Client: What surface does this nanobody cover on its target, an RHS repeat protein from Betaproteobacteria?

The target sequence is: MTTHAPATLRHFVTYTGVSLPLRLTTPLEASDLQNRITFYRAYYNAQDQLTDVEKVVYGEIESSHHYLYHANGTLQQARIVVVADEETTLMTFAEDGTLLSTETIA

The starting nanobody is: EVQLVESGGGLVQPGGSLTLSCAASGFTVRFTYMAWYRQAPGKKRELVAYIDILGKTKYMKSVKGRFTISRDNAKNSVYLQMNSLRAEDTAVYYCAAKNLPDFIRYWGQGTLVTVSS

Predicted complex (target, then binder):
Amino acid sequence: MTTHAPATLRHFVTYTGVSLPLRLTTPLEASDLQNRITFYRAYYNAQDQLTDVEKVVYGEIESSHHYLYHANGTLQQARIVVVADEETTLMTFAEDGTLLSTETIA
Amino acid sequence: EVQLVESGGGLVQPGGSLTLSCAASGFTVRFTYMAWYRQAPGKKRELVAYIDILGKTKYMKSVKGRFTISRDNAKNSVYLQMNSLRAEDTAVYYCAAKNLPDFIRYWGQGTLVTVSS
Repeated sequence: MTTHAPATLRHFVTYTGVSLPLRLTTPLEASDLQNRITFYRAYYNAQDQLTDVEKVVYGEIESSHHYLYHANGTLQQARIVVVADEETTLMTFAEDGTLLSTETIA
Repeated sequence: EVQLVESGGGLVQPGGSLTLSCAASGFTVRFTYMAWYRQAPGKKRELVAYIDILGKTKYMKSVKGRFTISRDNAKNSVYLQMNSLRAEDTAVYYCAAKNLPDFIRYWGQGTLVTVSS
């Protein structure tokens, strides 16, 4: 997350499927977080598009996704960081949803 | 649930060939970043080759032209063809996978390749 404007922040138990952006499910209230080991923290922009997702485990970020969108609202880029692996995966997509490229950066 | 099982390792003379196999279960290899790593005694585990979700391959410099990674979606398997083997290729070889959407890395158990006369 490169810029943190006053965006909508939501929390979820998990996600479903294999798609990007993540299809987050089972919403949580802030009061539900104190006793949970694992949850997802999600940030949305003014267009209600998911821009950042953090997987939180024992209070630490285990992985994160950052998403950029084409003007038509479809996913343009996903940047995925898995902290333990010290690797970043960058994926780019065409306006029609076709995956154009992947790259792993250490 | 996710399993990667390597096979095909063994003892081979310099200049020889081996084919390593990695059978995957719990996910499909078609939409998965698949890689081979190796670790020689006293060294860090190093990336040998990968095949990405789009089928693009890359190789470490010392094996390029000698090793070939491939994917067989029908058998849900990944292979490493190793030709012109040298003593420095001696290592335990590991299959690894990173799956959509969270890209968590999974490892196989390893298979030993020994290149010695």

Consultant: It covers a face of beta strands and the neighboring loops, where hydrophobic side chains mix with small polar and acidic ones. All structures and binding changes here are computed predictions, not experimental observations. Each candidate is compared with the working design, meaning the best so far.

Client: In the binder's CDR3 loop, Asp102 hydrogen-bonds to target Tyr15. Does mutating aspartate 102 to tyrosine make binding tighter or looser?

Consultant: Looser, the prediction says. No reliable bound structure emerges, but a bulky ring probably cannot reproduce the short carboxylate's hydrogen bond.

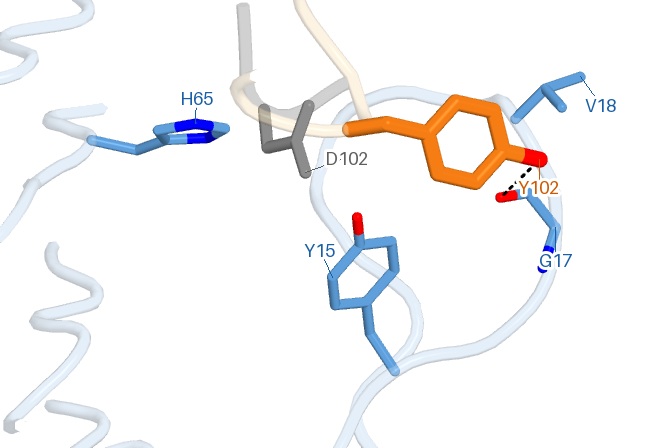
Aspartate 102 to tyrosine, with the old side chain gray, the new one orange, and target residues including Tyr15 and His65 blue. Here and below, any dashes link polar atoms that lie close in one sampled model; only those that persist from model to model count as bonds in the text.

Client: Pro101, also in CDR3, rests against target Tyr15, Val18 and Leu22. How would proline 101 to threonine change the interaction?

Consultant: It is expected to weaken it. Threonine's contacts are uncertain, though a polar, more flexible residue may suit this hydrophobic target loop poorly.

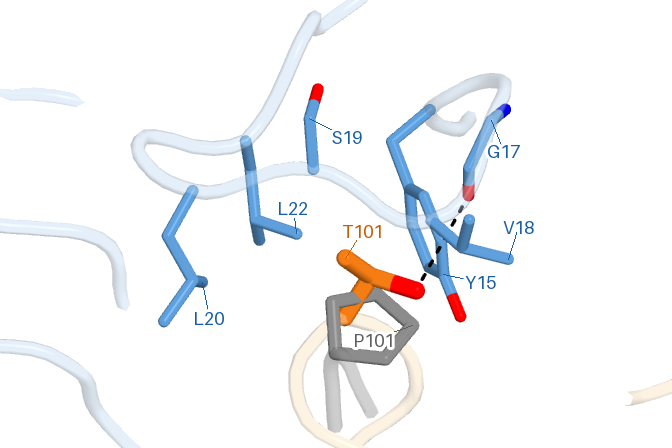
Proline 101 to threonine, near target Tyr15, Val18 and Leu22.

Client: CDR3's Phe103 lies on target strand residues Ile80, Thr89 and Met91. In which direction does phenylalanine 103 to valine push binding?

Consultant: Downward, as modelled, with no dependable placement of the binder. Valine may be too short to reach across that patch.

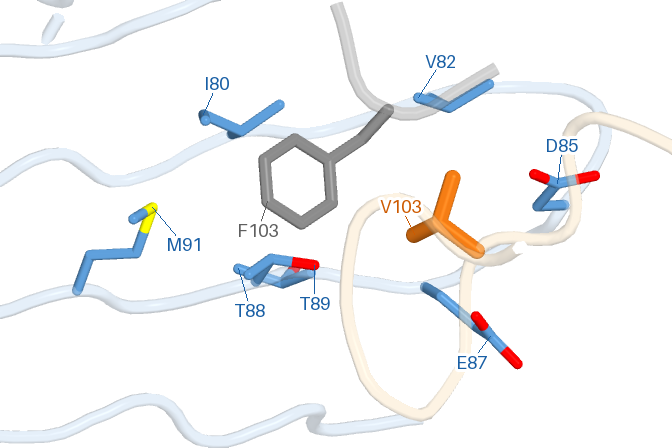
Phenylalanine 103 to valine, overlaid on the earlier design's pose, near target Ile80, Thr89 and Met91.

Client: CDR3's Lys98 forms a salt bridge with target Glu87. Can lysine 98 to serine, plus phenylalanine 103 to threonine over that same strand patch, out-bind the working design?

Consultant: No, it is predicted to fall short, and its bound arrangement is unclear. Losing a charge pair and losing hydrophobic surface could each contribute.

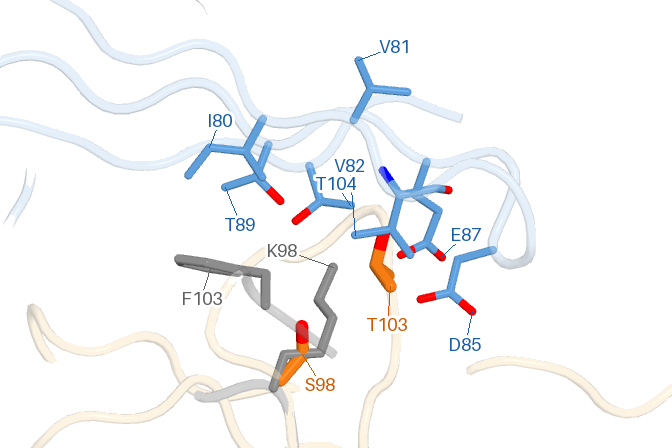
Lysine 98 to serine and phenylalanine 103 to threonine, overlaid on the earlier design's pose, near target Ile80, Glu87 and Thr89.

Client: Back at the binder proline beside target Tyr15, Val18 and Leu22, does proline 101 to valine tighten or loosen the hold?

Consultant: It loosens the predicted hold and leaves the contacts unresolved. Valine is nonpolar, so hydrophobicity alone seems insufficient here. Proline's ring may also shape the loop.

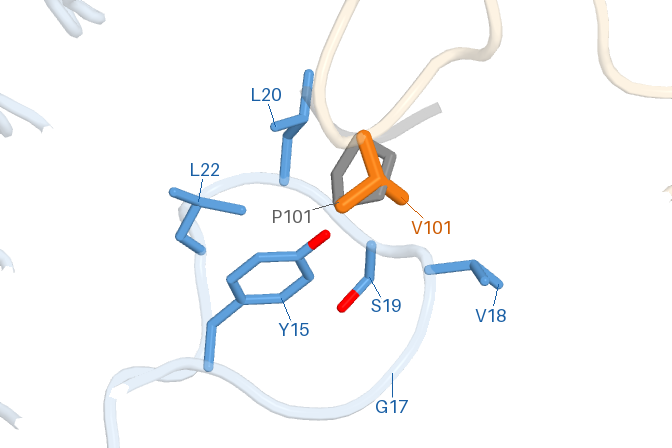
Proline 101 to valine, near target Tyr15, Val18 and Leu22.

Client: What would phenylalanine 103 to leucine do, where the binder's ring meets target Ile80, Thr89 and Met91?

Consultant: It would strengthen computed binding, so this becomes the working design. Leu103 keeps Ile80 and Thr89 but gives up Met91, so the contacts alone don't explain the gain. Perhaps leucine reaches farther than valine while fitting more easily than a rigid ring.

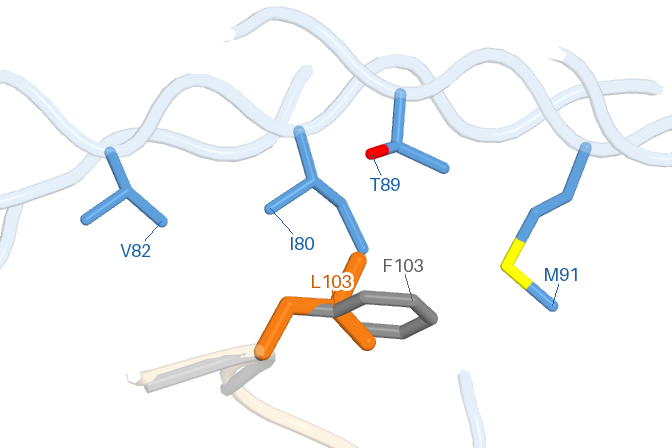
Phenylalanine 103 to leucine, near target Ile80, Thr89 and Met91.

Client: Tyr33 in CDR1 only grazes target Thr104. Which way does tyrosine 33 to serine move binding?

Consultant: Nowhere much in the prediction, so the working design stands. Serine makes no lasting target contact, which suggests that tyrosine offers little net benefit.

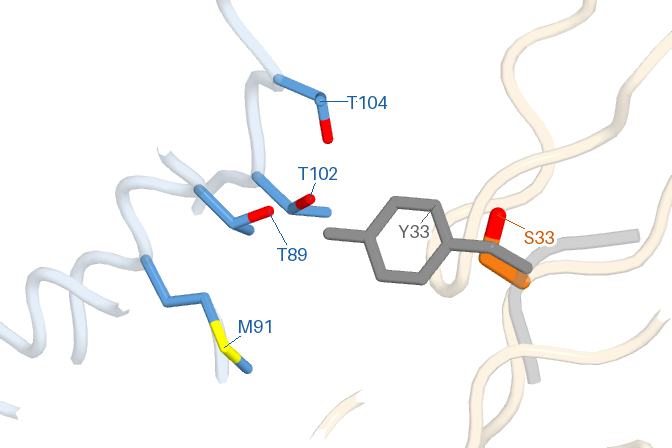
Tyrosine 33 to serine, near target Thr89, Thr102 and Thr104.

Client: In CDR3, Asp102 bonds to target Tyr15, and Arg105 now pairs with target Asp85 and Glu87. Can aspartate 102 to serine with arginine 105 to isoleucine beat the working design?

Consultant: No, its modelled binding falls far short, with no trustworthy complex. Isoleucine cannot form salt bridges and serine may miss the hydrogen bond, but their shares of the loss can't be separated.

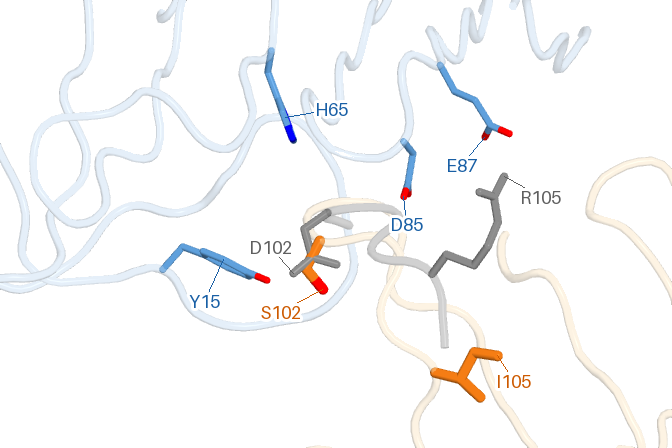
Aspartate 102 to serine and arginine 105 to isoleucine, near target Tyr15, Asp85 and Glu87.

Client: Ile53 in CDR2 leans on target Leu99. Is binding tighter or looser with isoleucine 53 to aspartate?

Consultant: Much looser, by prediction. The new geometry is uncertain, but placing a charge against leucine likely costs both hydrophobic contact and favorable hydration.

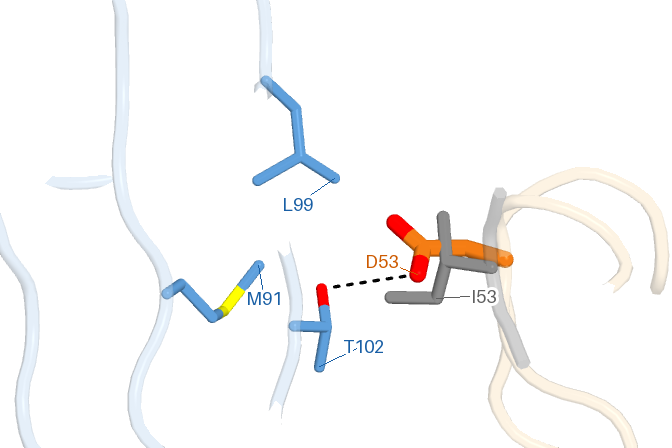
Isoleucine 53 to aspartate, near target Met91, Leu99 and Thr102.

Client: How would tyrosine 33 to phenylalanine affect the interaction, given the binder tyrosine's faint contact with target Thr104?

Consultant: It is predicted to strengthen it greatly, and it joins Leu103 in the working design. Phe33 settles against target Thr89 and Thr102. Without the hydroxyl, the ring can probably lie against the threonines' methyl groups and avoid burying a polar atom of its own.

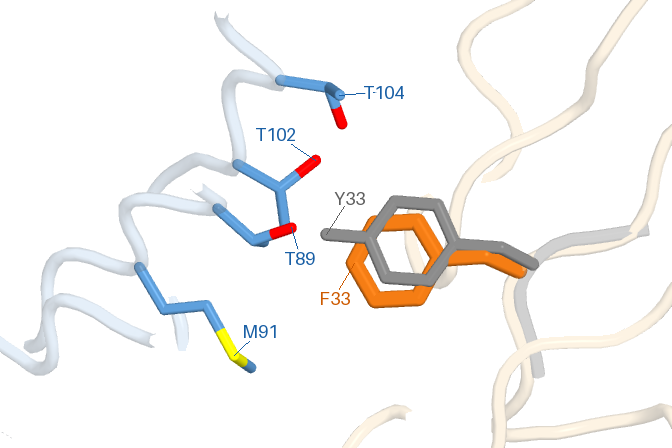
Tyrosine 33 to phenylalanine, near target Thr89, Thr102 and Thr104.

Client: Binder Pro101 now nestles among target Tyr15, Val18, Leu20 and Leu22. Where does proline 101 to isoleucine send binding?

Consultant: Sharply downward in the calculation, with no convincing placement. Like threonine and valine, isoleucine branches near the backbone and may be unable to mimic proline's compact ring.

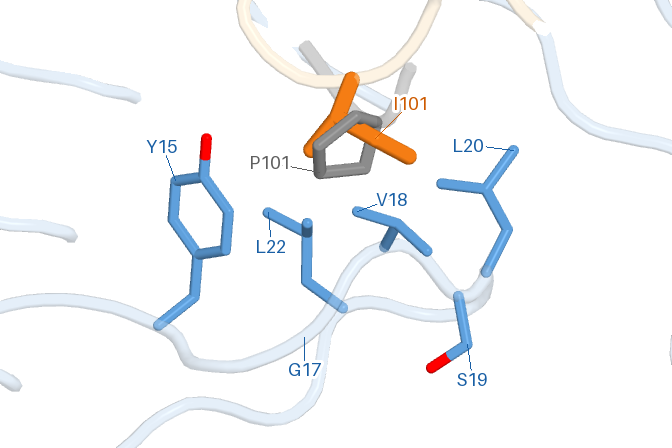
Proline 101 to isoleucine, near target Tyr15, Val18, Leu20 and Leu22.

Client: Binder Phe33 touches target Thr89 and Thr102, and CDR2's Asp52 hydrogen-bonds to that same Thr102. Can phenylalanine 33 to asparagine with aspartate 52 to lysine outdo the working design?

Consultant: No, it is expected to bind far more weakly. Its contacts can't be assigned, and the cause could be the lost ring, the long positive lysine replacing a hydrogen-bond acceptor, or both.

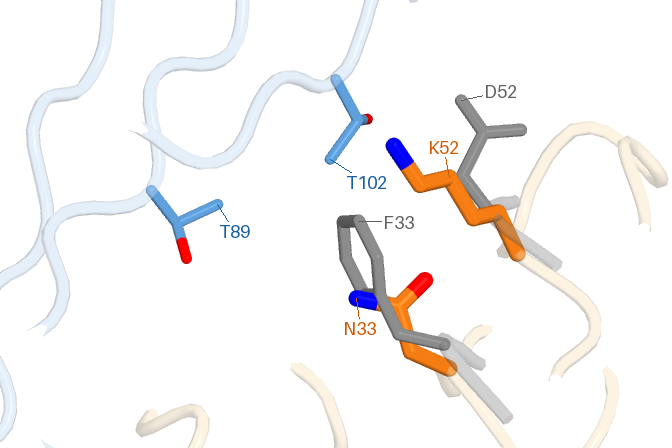
Phenylalanine 33 to asparagine and aspartate 52 to lysine, near target Thr89 and Thr102.

Client: Binder Leu103 sits on target Ile80 and Thr89. Does leucine 103 to tyrosine give a tighter or looser complex?

Consultant: A far looser one, as computed, with no settled orientation. Tyrosine restores aromatic bulk and adds a hydroxyl, which this largely nonpolar patch probably accommodates poorly.

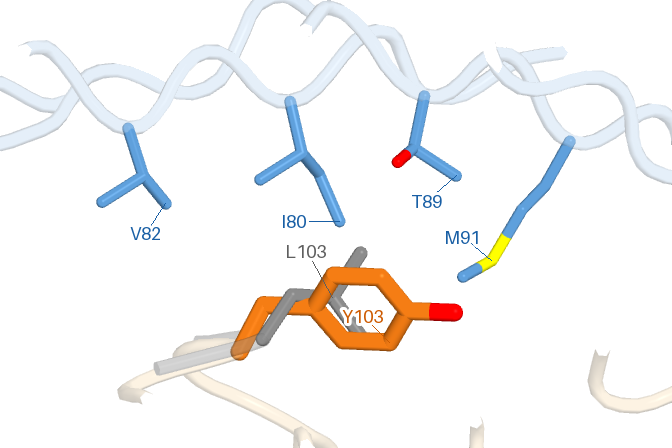
Leucine 103 to tyrosine, near target Ile80, Val82 and Thr89.

Client: Neither Phe31 nor Thr32 in CDR1 keeps steady contact with the target. How would phenylalanine 31 to leucine with threonine 32 to serine change binding?

Consultant: The prediction is that they strengthen it, so both enter the working design. Leu31 just brushes target Val18, and Ser32 has no consistent partner, which hardly explains the gain. Smaller side chains might help the loop settle, but neither mutation can take the credit alone.

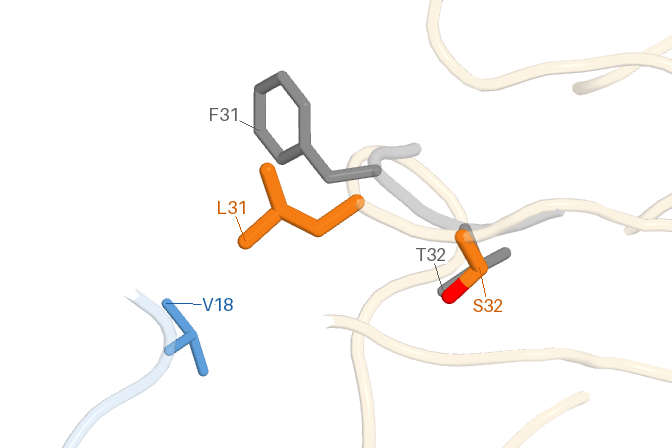
Phenylalanine 31 to leucine and threonine 32 to serine, near target Val18.

Client: In which direction does proline 101 to histidine push binding, at the binder's contact with target Tyr15, Val18, Leu20 and Leu22?

Consultant: Steeply downward, as modelled. His101 still meets Tyr15 and Val18 but loses Leu20 and Leu22. Its larger, polar ring apparently cannot tuck in as proline does.

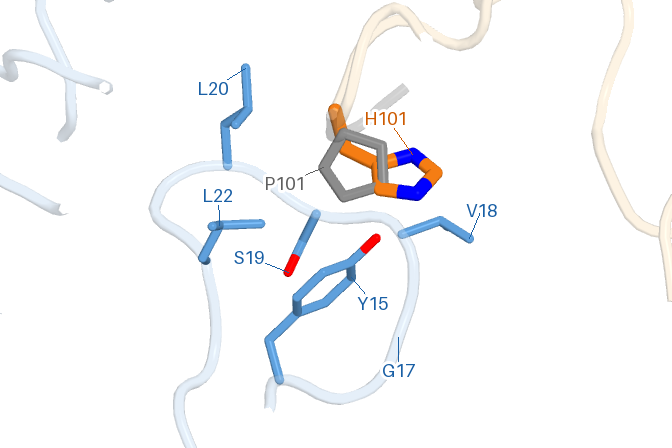
Proline 101 to histidine, near target Tyr15, Val18, Leu20 and Leu22.

Client: Consider binder Asp102's bond to target Tyr15, and binder Arg105's salt bridges to target Asp85 and Glu87. Can aspartate 102 to valine with arginine 105 to histidine out-bind the working design?

Consultant: No, this candidate is predicted to fall short. Val102 presses against Tyr15 without the hydrogen bond, while His105 touches and hydrogen-bonds to Asp85 but loses Glu87. Together these contacts probably don't compensate for those of the charged residues.

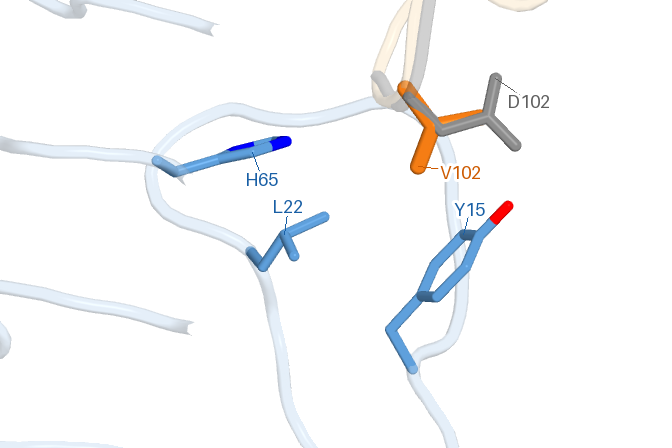
Aspartate 102 to valine, near target Tyr15, Leu22 and His65.

Client: Which design comes out best overall?

Consultant: The one combining phenylalanine 31 to leucine, threonine 32 to serine, tyrosine 33 to phenylalanine and phenylalanine 103 to leucine. Its predicted binding is far better than the starting nanobody's, and its interface is modelled with confidence.

Its sequence is: EVQLVESGGGLVQPGGSLTLSCAASGFTVRLSFMAWYRQAPGKKRELVAYIDILGKTKYMKSVKGRFTISRDNAKNSVYLQMNSLRAEDTAVYYCAAKNLPDLIRYWGQGTLVTVSS

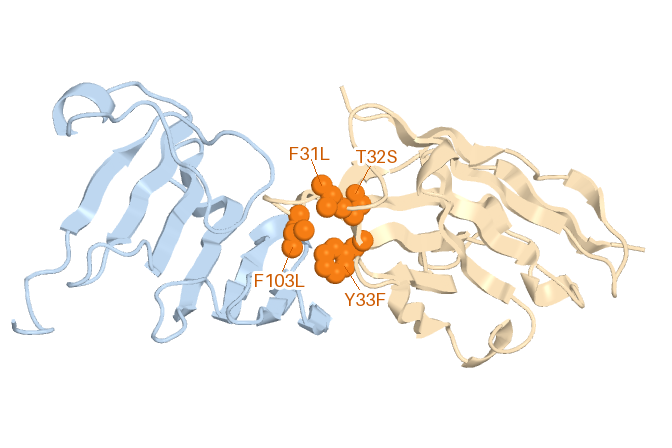
The whole final complex, with the target pale blue, the binder pale orange, and side chains that differ from the start as orange spheres.

Client: What does this target want from a binder?

Consultant: The predictions favor closely fitting nonpolar side chains: binder Pro101 in the target loop spanning Tyr15 to Leu22, Leu103 on target Ile80 and Thr89, and Phe33 on target Thr89 and Thr102. Binder Ile53 and Leu54 cover target Leu99, while binder Leu100 meets target Met91.

They also favor keeping the polar partners: binder Asp102 for target Tyr15, binder Asp52 and Lys56 for target Thr102, and positive Lys98 and Arg105 facing the target's acidic patch of Asp85 and Glu87. Support varies, since binder positions 52, 98 and 105 change only alongside other mutations, and 54, 56 and 100 never change. The binder's Leu31 and Ser32 are favored as a pair.

On the binder, the predictions argue against replacing Pro101, putting an acid at 53, choosing a short side chain or tyrosine at 103, and stripping the charges from CDR3. At 33, they prefer a ring without a hydroxyl.